# Shaping a nanobody against a Corynebacterium DNA methylase protein

The target is a Corynebacterium protein containing an adenine-specific DNA methylase domain: MSFDTLQQEQARLARLYQETADKMRGQRDGVVVTPVEIVDFQIRAIKNQLATMGKTLADPDVRIIDPFGGTGIYTARLLQTSGLTPLQTTELYHFRLLVLELDETAALMAEVNLRTVHRQLTGVNPVKRVVHRVDTFTLTDEDIDRLFQEGWE

The binder is a nanobody (VHH) that starts as: EVQLVESGGGLVRAGGSLRLSCAASLRSSNLYPDIMGWFRQDPGKEREFVAAILVSTDSTSYPDSVKGRFTISKDNARNAVYLQMNNLKPEDTAVYYCAVLVYDEEEDRFYQYWGQGTQVTVSS

Structure prediction before any mutation:
């Protein structure tokens, strides 16, 4: 599956989420989907920051927390553009990745999206859920450490 | 391609200890265990995660229910994973399953395998 095809499917899922969220909430101002161009700019900034520290996403002391995950587009794109091998992708996904999203519909879509990306990059579904329905602002450091331990299937 | 054999289960009194072992038989030299772990299941209940270890770095993961009491470890030479269970409680009674995520270097693909389980019974 081509990179462009996967990006198109992620955009389709994001539009469906926005439509569903608006319908479920009865509001006009549902969740705003971040354009992919803004996502790519943010990813370049993160990679540049890591590079100034002599690190990459492959380093075992680099943890990725997406505290406002939405439908998972940012984290999905980060994985797709990481340049990691399948072994490195699996390691990051299972041990060093956490996505936080309180909205039920967005969280479900994010998990589906991220599982699809992991499967595309490694050939297998992950054996751990990485999206957690929590209020980011209520979490302690101990809560975060606990969340990294949860979700194994 | 891969067979998992669990051992070490049995009957123990509350407060006791058991050590479970799981050996992976790899039929090809291009197969590498990547993530190894333990799950448990009571009849009629959903399977519960117990422990996982990343073979390359020894990074481990545990739920709160076993943290501090259970320790996962590995032996790369034997492609084996162990679960040391201390201070066992009646609620730890279950069938314990070994699971492994194996990387196939030739196919550049991962495969998941499960053992057949070993019974752990903790009496009060």

The site on the target combines helical residues (Pro86, Leu87, Thr90, Glu91, His94, Phe95, Thr122, Gln149) with loop residues (Pro60, Arg96, Gly123, Val124, Val127, Trp152, Glu153). Numbering is sequential along each chain and follows no antibody scheme.

Every structure and outcome here is computed, and none has been measured. Each variant changes the binder and is compared with the baseline, the best design up to that point.

## 1. Ser59Arg

Ser59 in CDR2 rests on the target's Phe95. What does a long, positively charged replacement do?

Predicted affinity is much higher, and this variant becomes the baseline. Arg59 keeps Phe95, hydrogen-bonds to the target's Pro60 backbone and lies against its Arg96. The added reach probably outweighs the repulsion between the arginines.

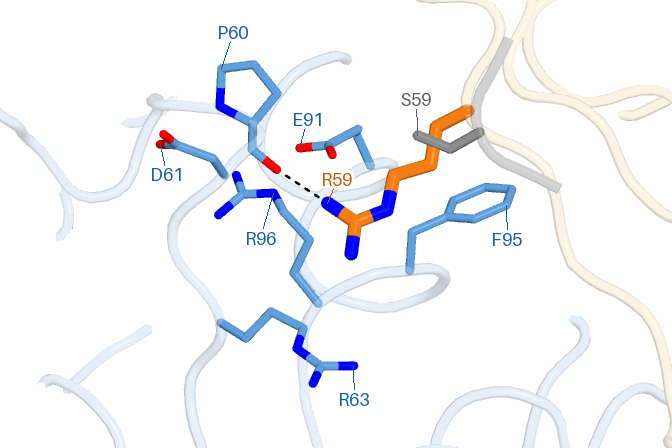
Ser59Arg near target Pro60, Phe95 and Arg96, with the old side chain gray, the new one orange and target residues blue. Throughout, dashed lines are the polar contacts of just the one model drawn; the description keeps to bonds found in a majority of the models.

## 2. Gln112Gly

Gln112 in CDR3 only grazes the target's Val127. What happens without its side chain?

Predicted affinity is far lower, and no reliable pose emerges. So faint a contact cannot explain this, but glycine's flexibility may unsettle CDR3.

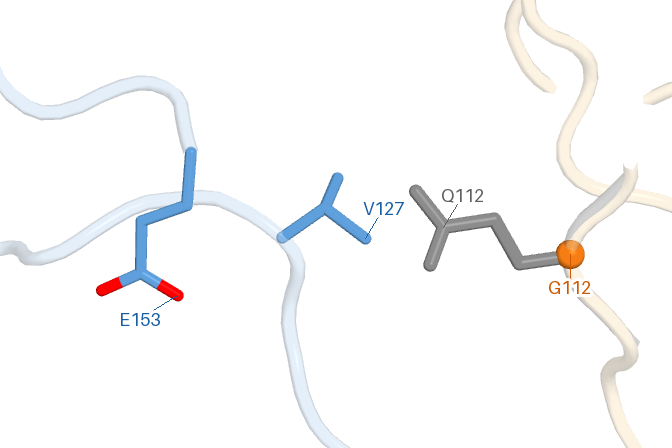
Gln112Gly laid onto the baseline pose, near target Val127 and Glu153.

## 3. Gln112Leu

How does hydrophobic leucine fare where Gln112 brushes the target's Val127?

It gives lower predicted affinity. Leu112 also just brushes Val127, so the contacts leave the drop unexplained.

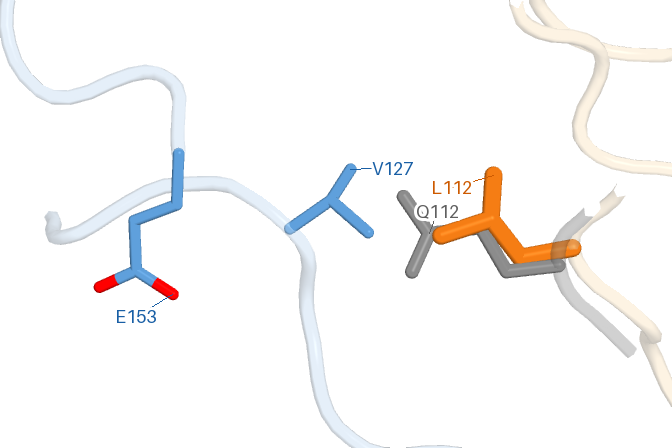
Gln112Leu beside target Val127 and Glu153.

## 4. Gln112Asp

What if the same glutamine, at the edge of target Val127, becomes a short acid?

Predicted affinity is lower, so Gln112 stays. Asp112 settles against the target's Val124, a nonpolar partner that may suit a charge poorly.

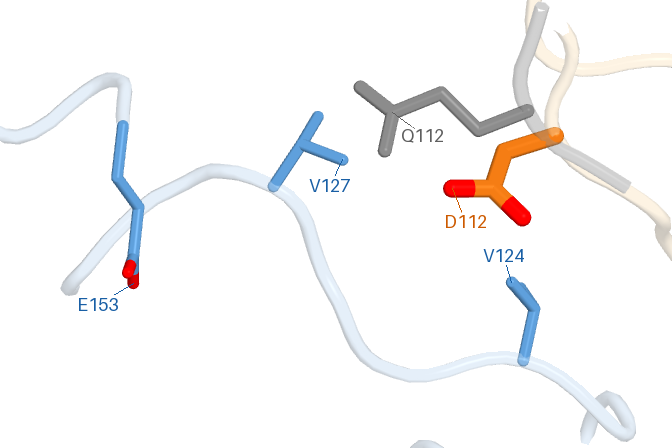
Gln112Asp with target Val124, Val127 and Glu153.

## 5. Ile35Met and Phe110Trp

Ile35 in CDR1 contacts the target's His94, Phe95 and Trp152, while Phe110 in CDR3 covers its Pro86, Leu87, Thr90, Thr122 and Val124. What follows from lengthening one and enlarging the other?

The pair has much lower predicted affinity and no dependable pose. Either replacement could disturb a close fit, and their effects cannot be separated.

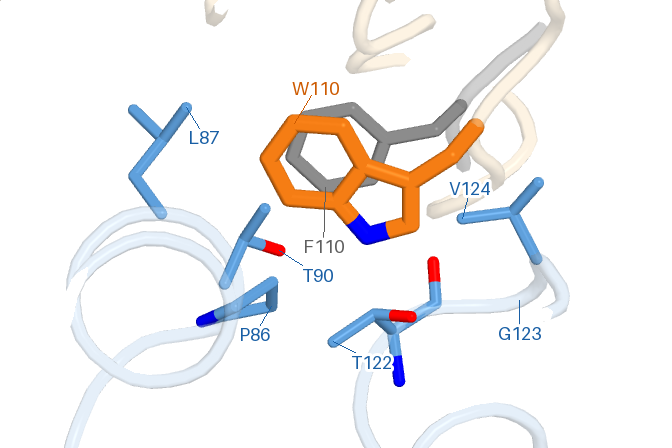
Phe110Trp, with the variant laid onto the baseline pose, near target Pro86, Thr90 and Val124.

## 6. Phe110Val

What does a small, branched residue do in place of the ring that spans target Pro86, Leu87, Thr90, Thr122 and Val124?

Predicted affinity is far higher, making this the new baseline. Val110 gives up Leu87, keeps the rest and forms a backbone-to-backbone hydrogen bond with the target's Thr122. Binder Asp34 gains a hydrogen bond to target Thr90, while binder Arg59 stops packing against target Arg96. The smaller side chain probably lets CDR3 sit closer.

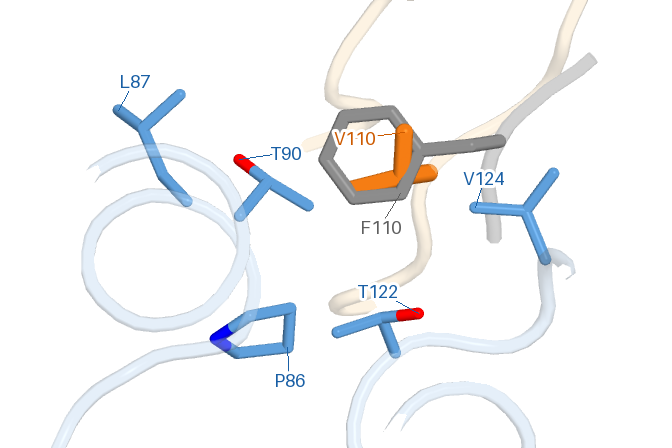
Phe110Val among target Pro86, Thr90, Thr122 and Val124.

## 7. Asp34Ser and Gln112Leu

Asp34 in CDR1 touches the target's Leu87 and hydrogen-bonds to its Thr90, while Gln112 skims its Val124 and Val127. How do these replacements fare together?

Predicted affinity is higher, and both join the baseline. Ser34 only skims target Leu87, Thr90 and Glu91, but Leu112 now packs against target Val127. Binder Leu101 meets target Val124, and binder Arg47 hydrogen-bonds to the target's Glu153 backbone. Binder Arg59 moves away from target Arg96's charge, though Ser61 loses a hydrogen bond to target Gln149 and Val110 leaves target Thr90.

Removing an acid near the target's Glu91 may help, as may the new hydrophobic packing. Neither replacement earns the credit alone, since Gln112Leu by itself was tested only on an earlier baseline, where it was unfavorable.

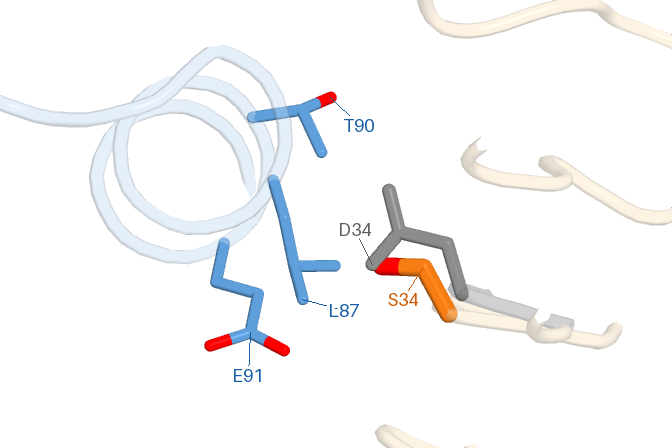
Asp34Ser beside target Leu87, Thr90 and Glu91.

## 8. Ala52Ile

Ala52 in CDR2 sits against the target's Trp152. What does more hydrophobic bulk do here?

The variant has far lower predicted affinity and no convincing pose. The tryptophan probably leaves room for little more than a methyl group.

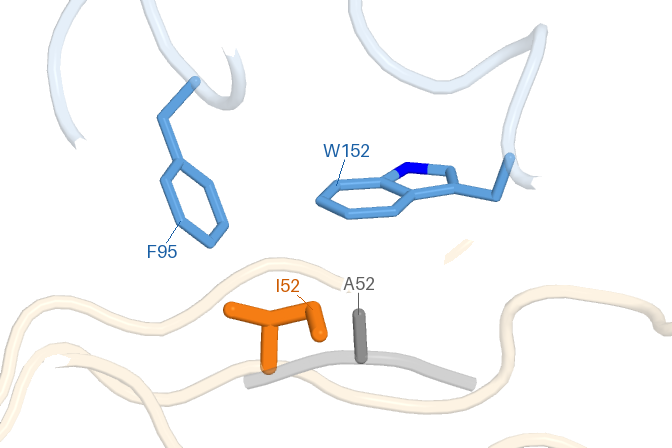
Ala52Ile near target Phe95 and Trp152.

## 9. Val110Tyr

Val110 contacts the target's Pro86, Thr122 and Val124 and bonds to the Thr122 backbone. How does tyrosine compare?

Predicted affinity is much lower, with no trustworthy pose. A large ring probably blocks the close approach that valine allows.

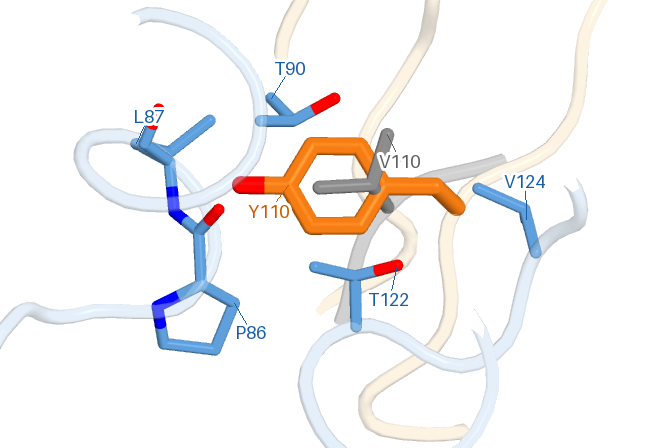
Val110Tyr among target Pro86, Thr122 and Val124.

## 10. Leu54Met

Leu54 in CDR2 lies against the target's Glu91 and Phe95. What changes with an unbranched side chain?

Predicted affinity is about the same, and Leu54 stays. Met54 keeps both partners, although binder Arg47 loses its bond to target Glu153. A flexible chain of similar size seems to fill the space equally well.

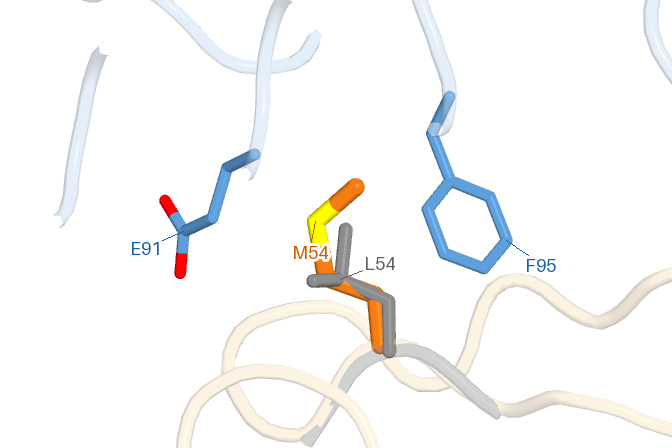
Leu54Met against target Glu91 and Phe95.

## 11. Ala52Tyr and Val110Leu

Ala52 touches the target's Trp152, and Val110 holds its Pro86, Thr122 and Val124. What if both grow?

Predicted affinity is far lower. Tyr52 finds no stable partner, and Leu110 touches target Thr90 and Val124 without the Thr122 backbone bond. Binder Ile35 leaves target Trp152, and binder Arg47 and Ser61 lose their bonds to the target's backbone. Crowding may displace the nanobody, but neither replacement can be singled out.

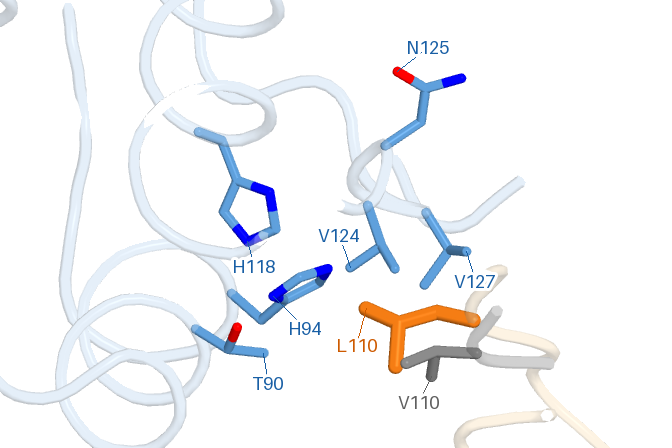
Val110Leu, with the old binder laid onto the new pose, near target Thr90, His94 and Val124.

## 12. Leu54Phe

What does an aromatic ring do where Leu54 meets the target's Glu91 and Phe95?

The result is much lower predicted affinity. Phe54 keeps both partners and binder Ser61 regains a bond to target Gln149, but binder Arg59 again nears the like-charged target Arg96. The contacts hardly explain so large a drop, though a rigid ring may fit less well than leucine or methionine.

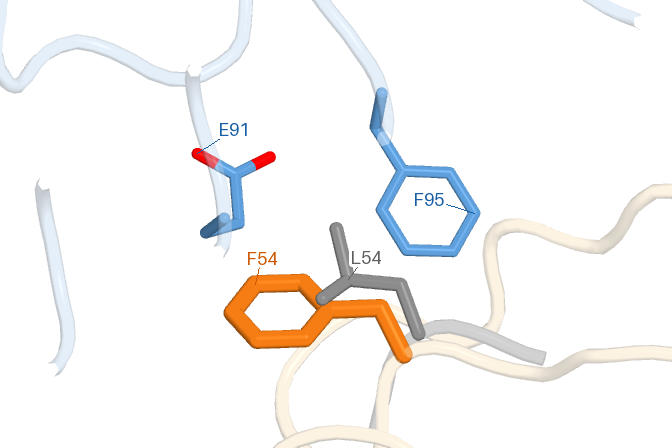
Leu54Phe against target Glu91 and Phe95.

## 13. Val110His

How does a polar ring fare in Val110's place among target Pro86, Thr122 and Val124?

Here predicted affinity is far lower. His110 keeps Pro86, Val124 and the backbone bond, and even adds a hydrogen bond to the Thr122 backbone, but no longer packs against that residue. Binder Arg109 meets target Gly123, Arg47 releases target Glu153, and Arg59 nears target Arg96. Hydrogen bonding apparently cannot substitute for valine's compact, nonpolar fit.

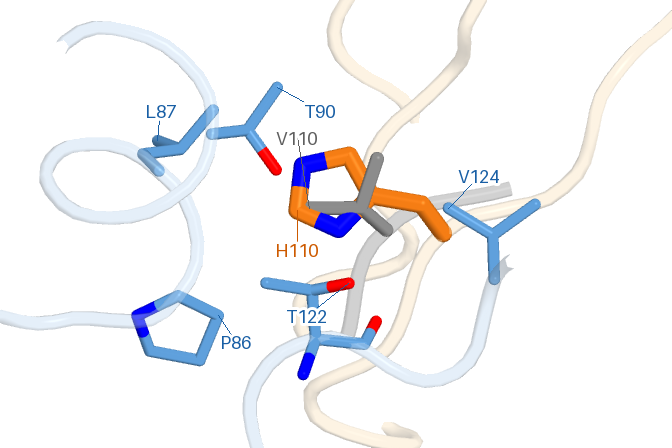
Val110His among target Pro86, Thr122 and Val124.

## 14. Ser61Thr

Ser61 in CDR2 hydrogen-bonds to the target's Gln149 backbone and to Trp152, against which it also rests. What does an extra methyl group do?

Predicted affinity is essentially unchanged, so serine remains. Thr61 packs against target Phe95, Gln149 and Trp152, but the hydrogen bonds disappear, as does binder Tyr62's backbone bond to Gln149. The added packing may offset those losses.

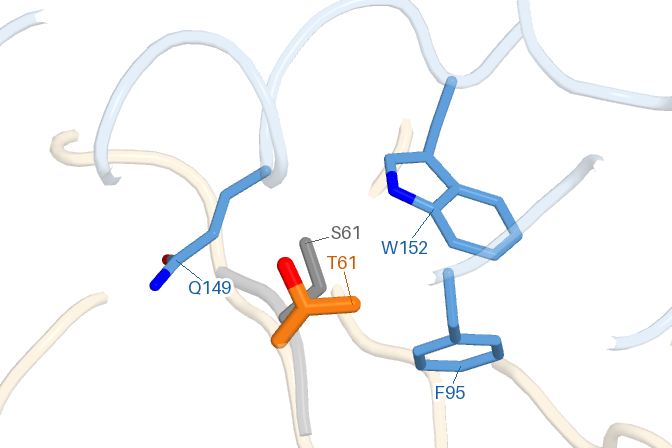
Ser61Thr with target Phe95, Gln149 and Trp152.

## 15. Arg59Phe

In this baseline, Arg59 simply leans on the target's Phe95. How does an uncharged aromatic residue compare?

Predicted affinity is lower. Phe59 touches target Pro60 and Phe95, binder Ser34 bonds to target Glu91, and binder Val110 regains target Thr90. These gains do not explain the outcome, but arginine's positive charge may suit this generally acidic target.

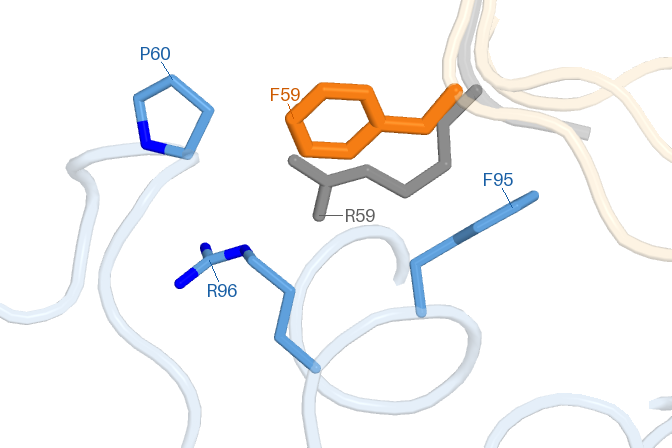
Arg59Phe near target Pro60, Phe95 and Arg96.

## 16. Ser34Lys

Ser34 lightly touches the target's Leu87, Thr90 and Glu91. What does a positive charge do near that glutamate?

The variant's predicted affinity is much lower. Lys34 lies against target Leu87 and forms no salt bridge. Binder Ile35, Arg47 and Tyr62 lose their contacts with target Trp152, Glu153 and Gln149, respectively, suggesting that the long side chain shifts the nanobody.

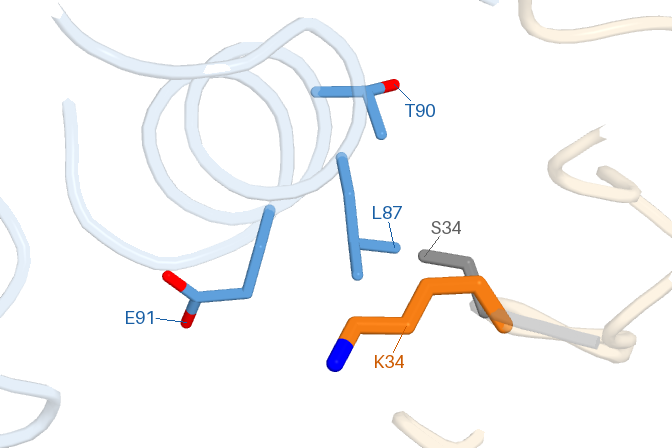
Ser34Lys beside target Leu87, Thr90 and Glu91.

## 17. Arg109Gln

Arg109 in CDR3 hydrogen-bonds to the target's Gly123 backbone. What happens with a shorter, neutral side chain?

Predicted affinity barely moves, and the baseline stands. Gln109 loses the bond and only grazes target Pro86 and Thr122, so that bond probably contributes little.

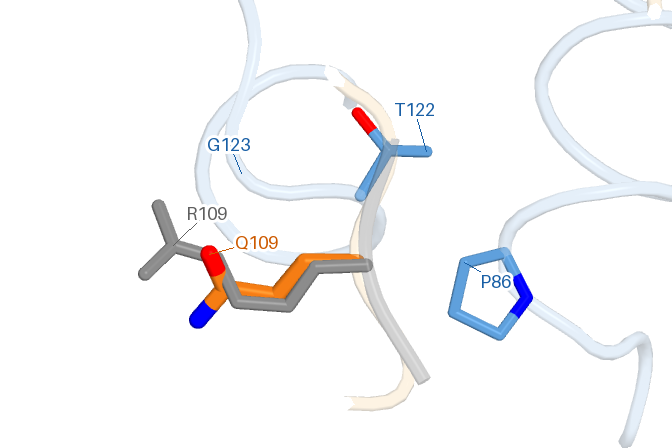
Arg109Gln near target Pro86, Thr122 and Gly123.

## What this target wants

The best design carries Asp34Ser, Ser59Arg, Phe110Val and Gln112Leu, with a confidently modelled interface and much higher predicted affinity than the start: EVQLVESGGGLVRAGGSLRLSCAASLRSSNLYPSIMGWFRQDPGKEREFVAAILVSTDRTSYPDSVKGRFTISKDNARNAVYLQMNNLKPEDTAVYYCAVLVYDEEEDRVYLYWGQGTQVTVSS

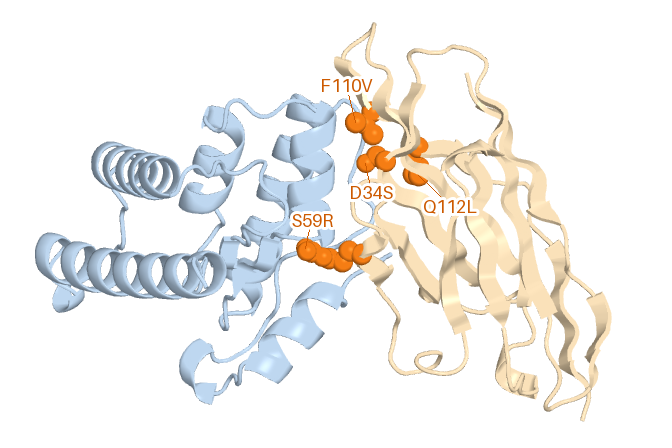
The final complex, with the target pale blue, the binder pale orange and side chains that differ from the start as orange spheres.

The predictions favor a close fit against two patches. Around the target's Phe95 and Trp152, the binder uses hydrophobic Ile35 and Phe49, tiny Ala52, leucine or methionine at 54, long, basic Arg59, and serine or threonine at 61.

Along the target's Pro86, Thr122, Val124 and Val127, they favor compact binder Val110, whose backbone pairs with Thr122, supported by Leu101 and Tyr103. Binder Leu112 is favored in the company of small, neutral Ser34, while position 109 accepts arginine or glutamine.

They disfavor bulk at binder position 52, rings at 54 and 110, phenylalanine at 59, lysine at 34, and glycine or aspartate at 112. On this surface, an extra contact appears to help only when the side chain fits the space available.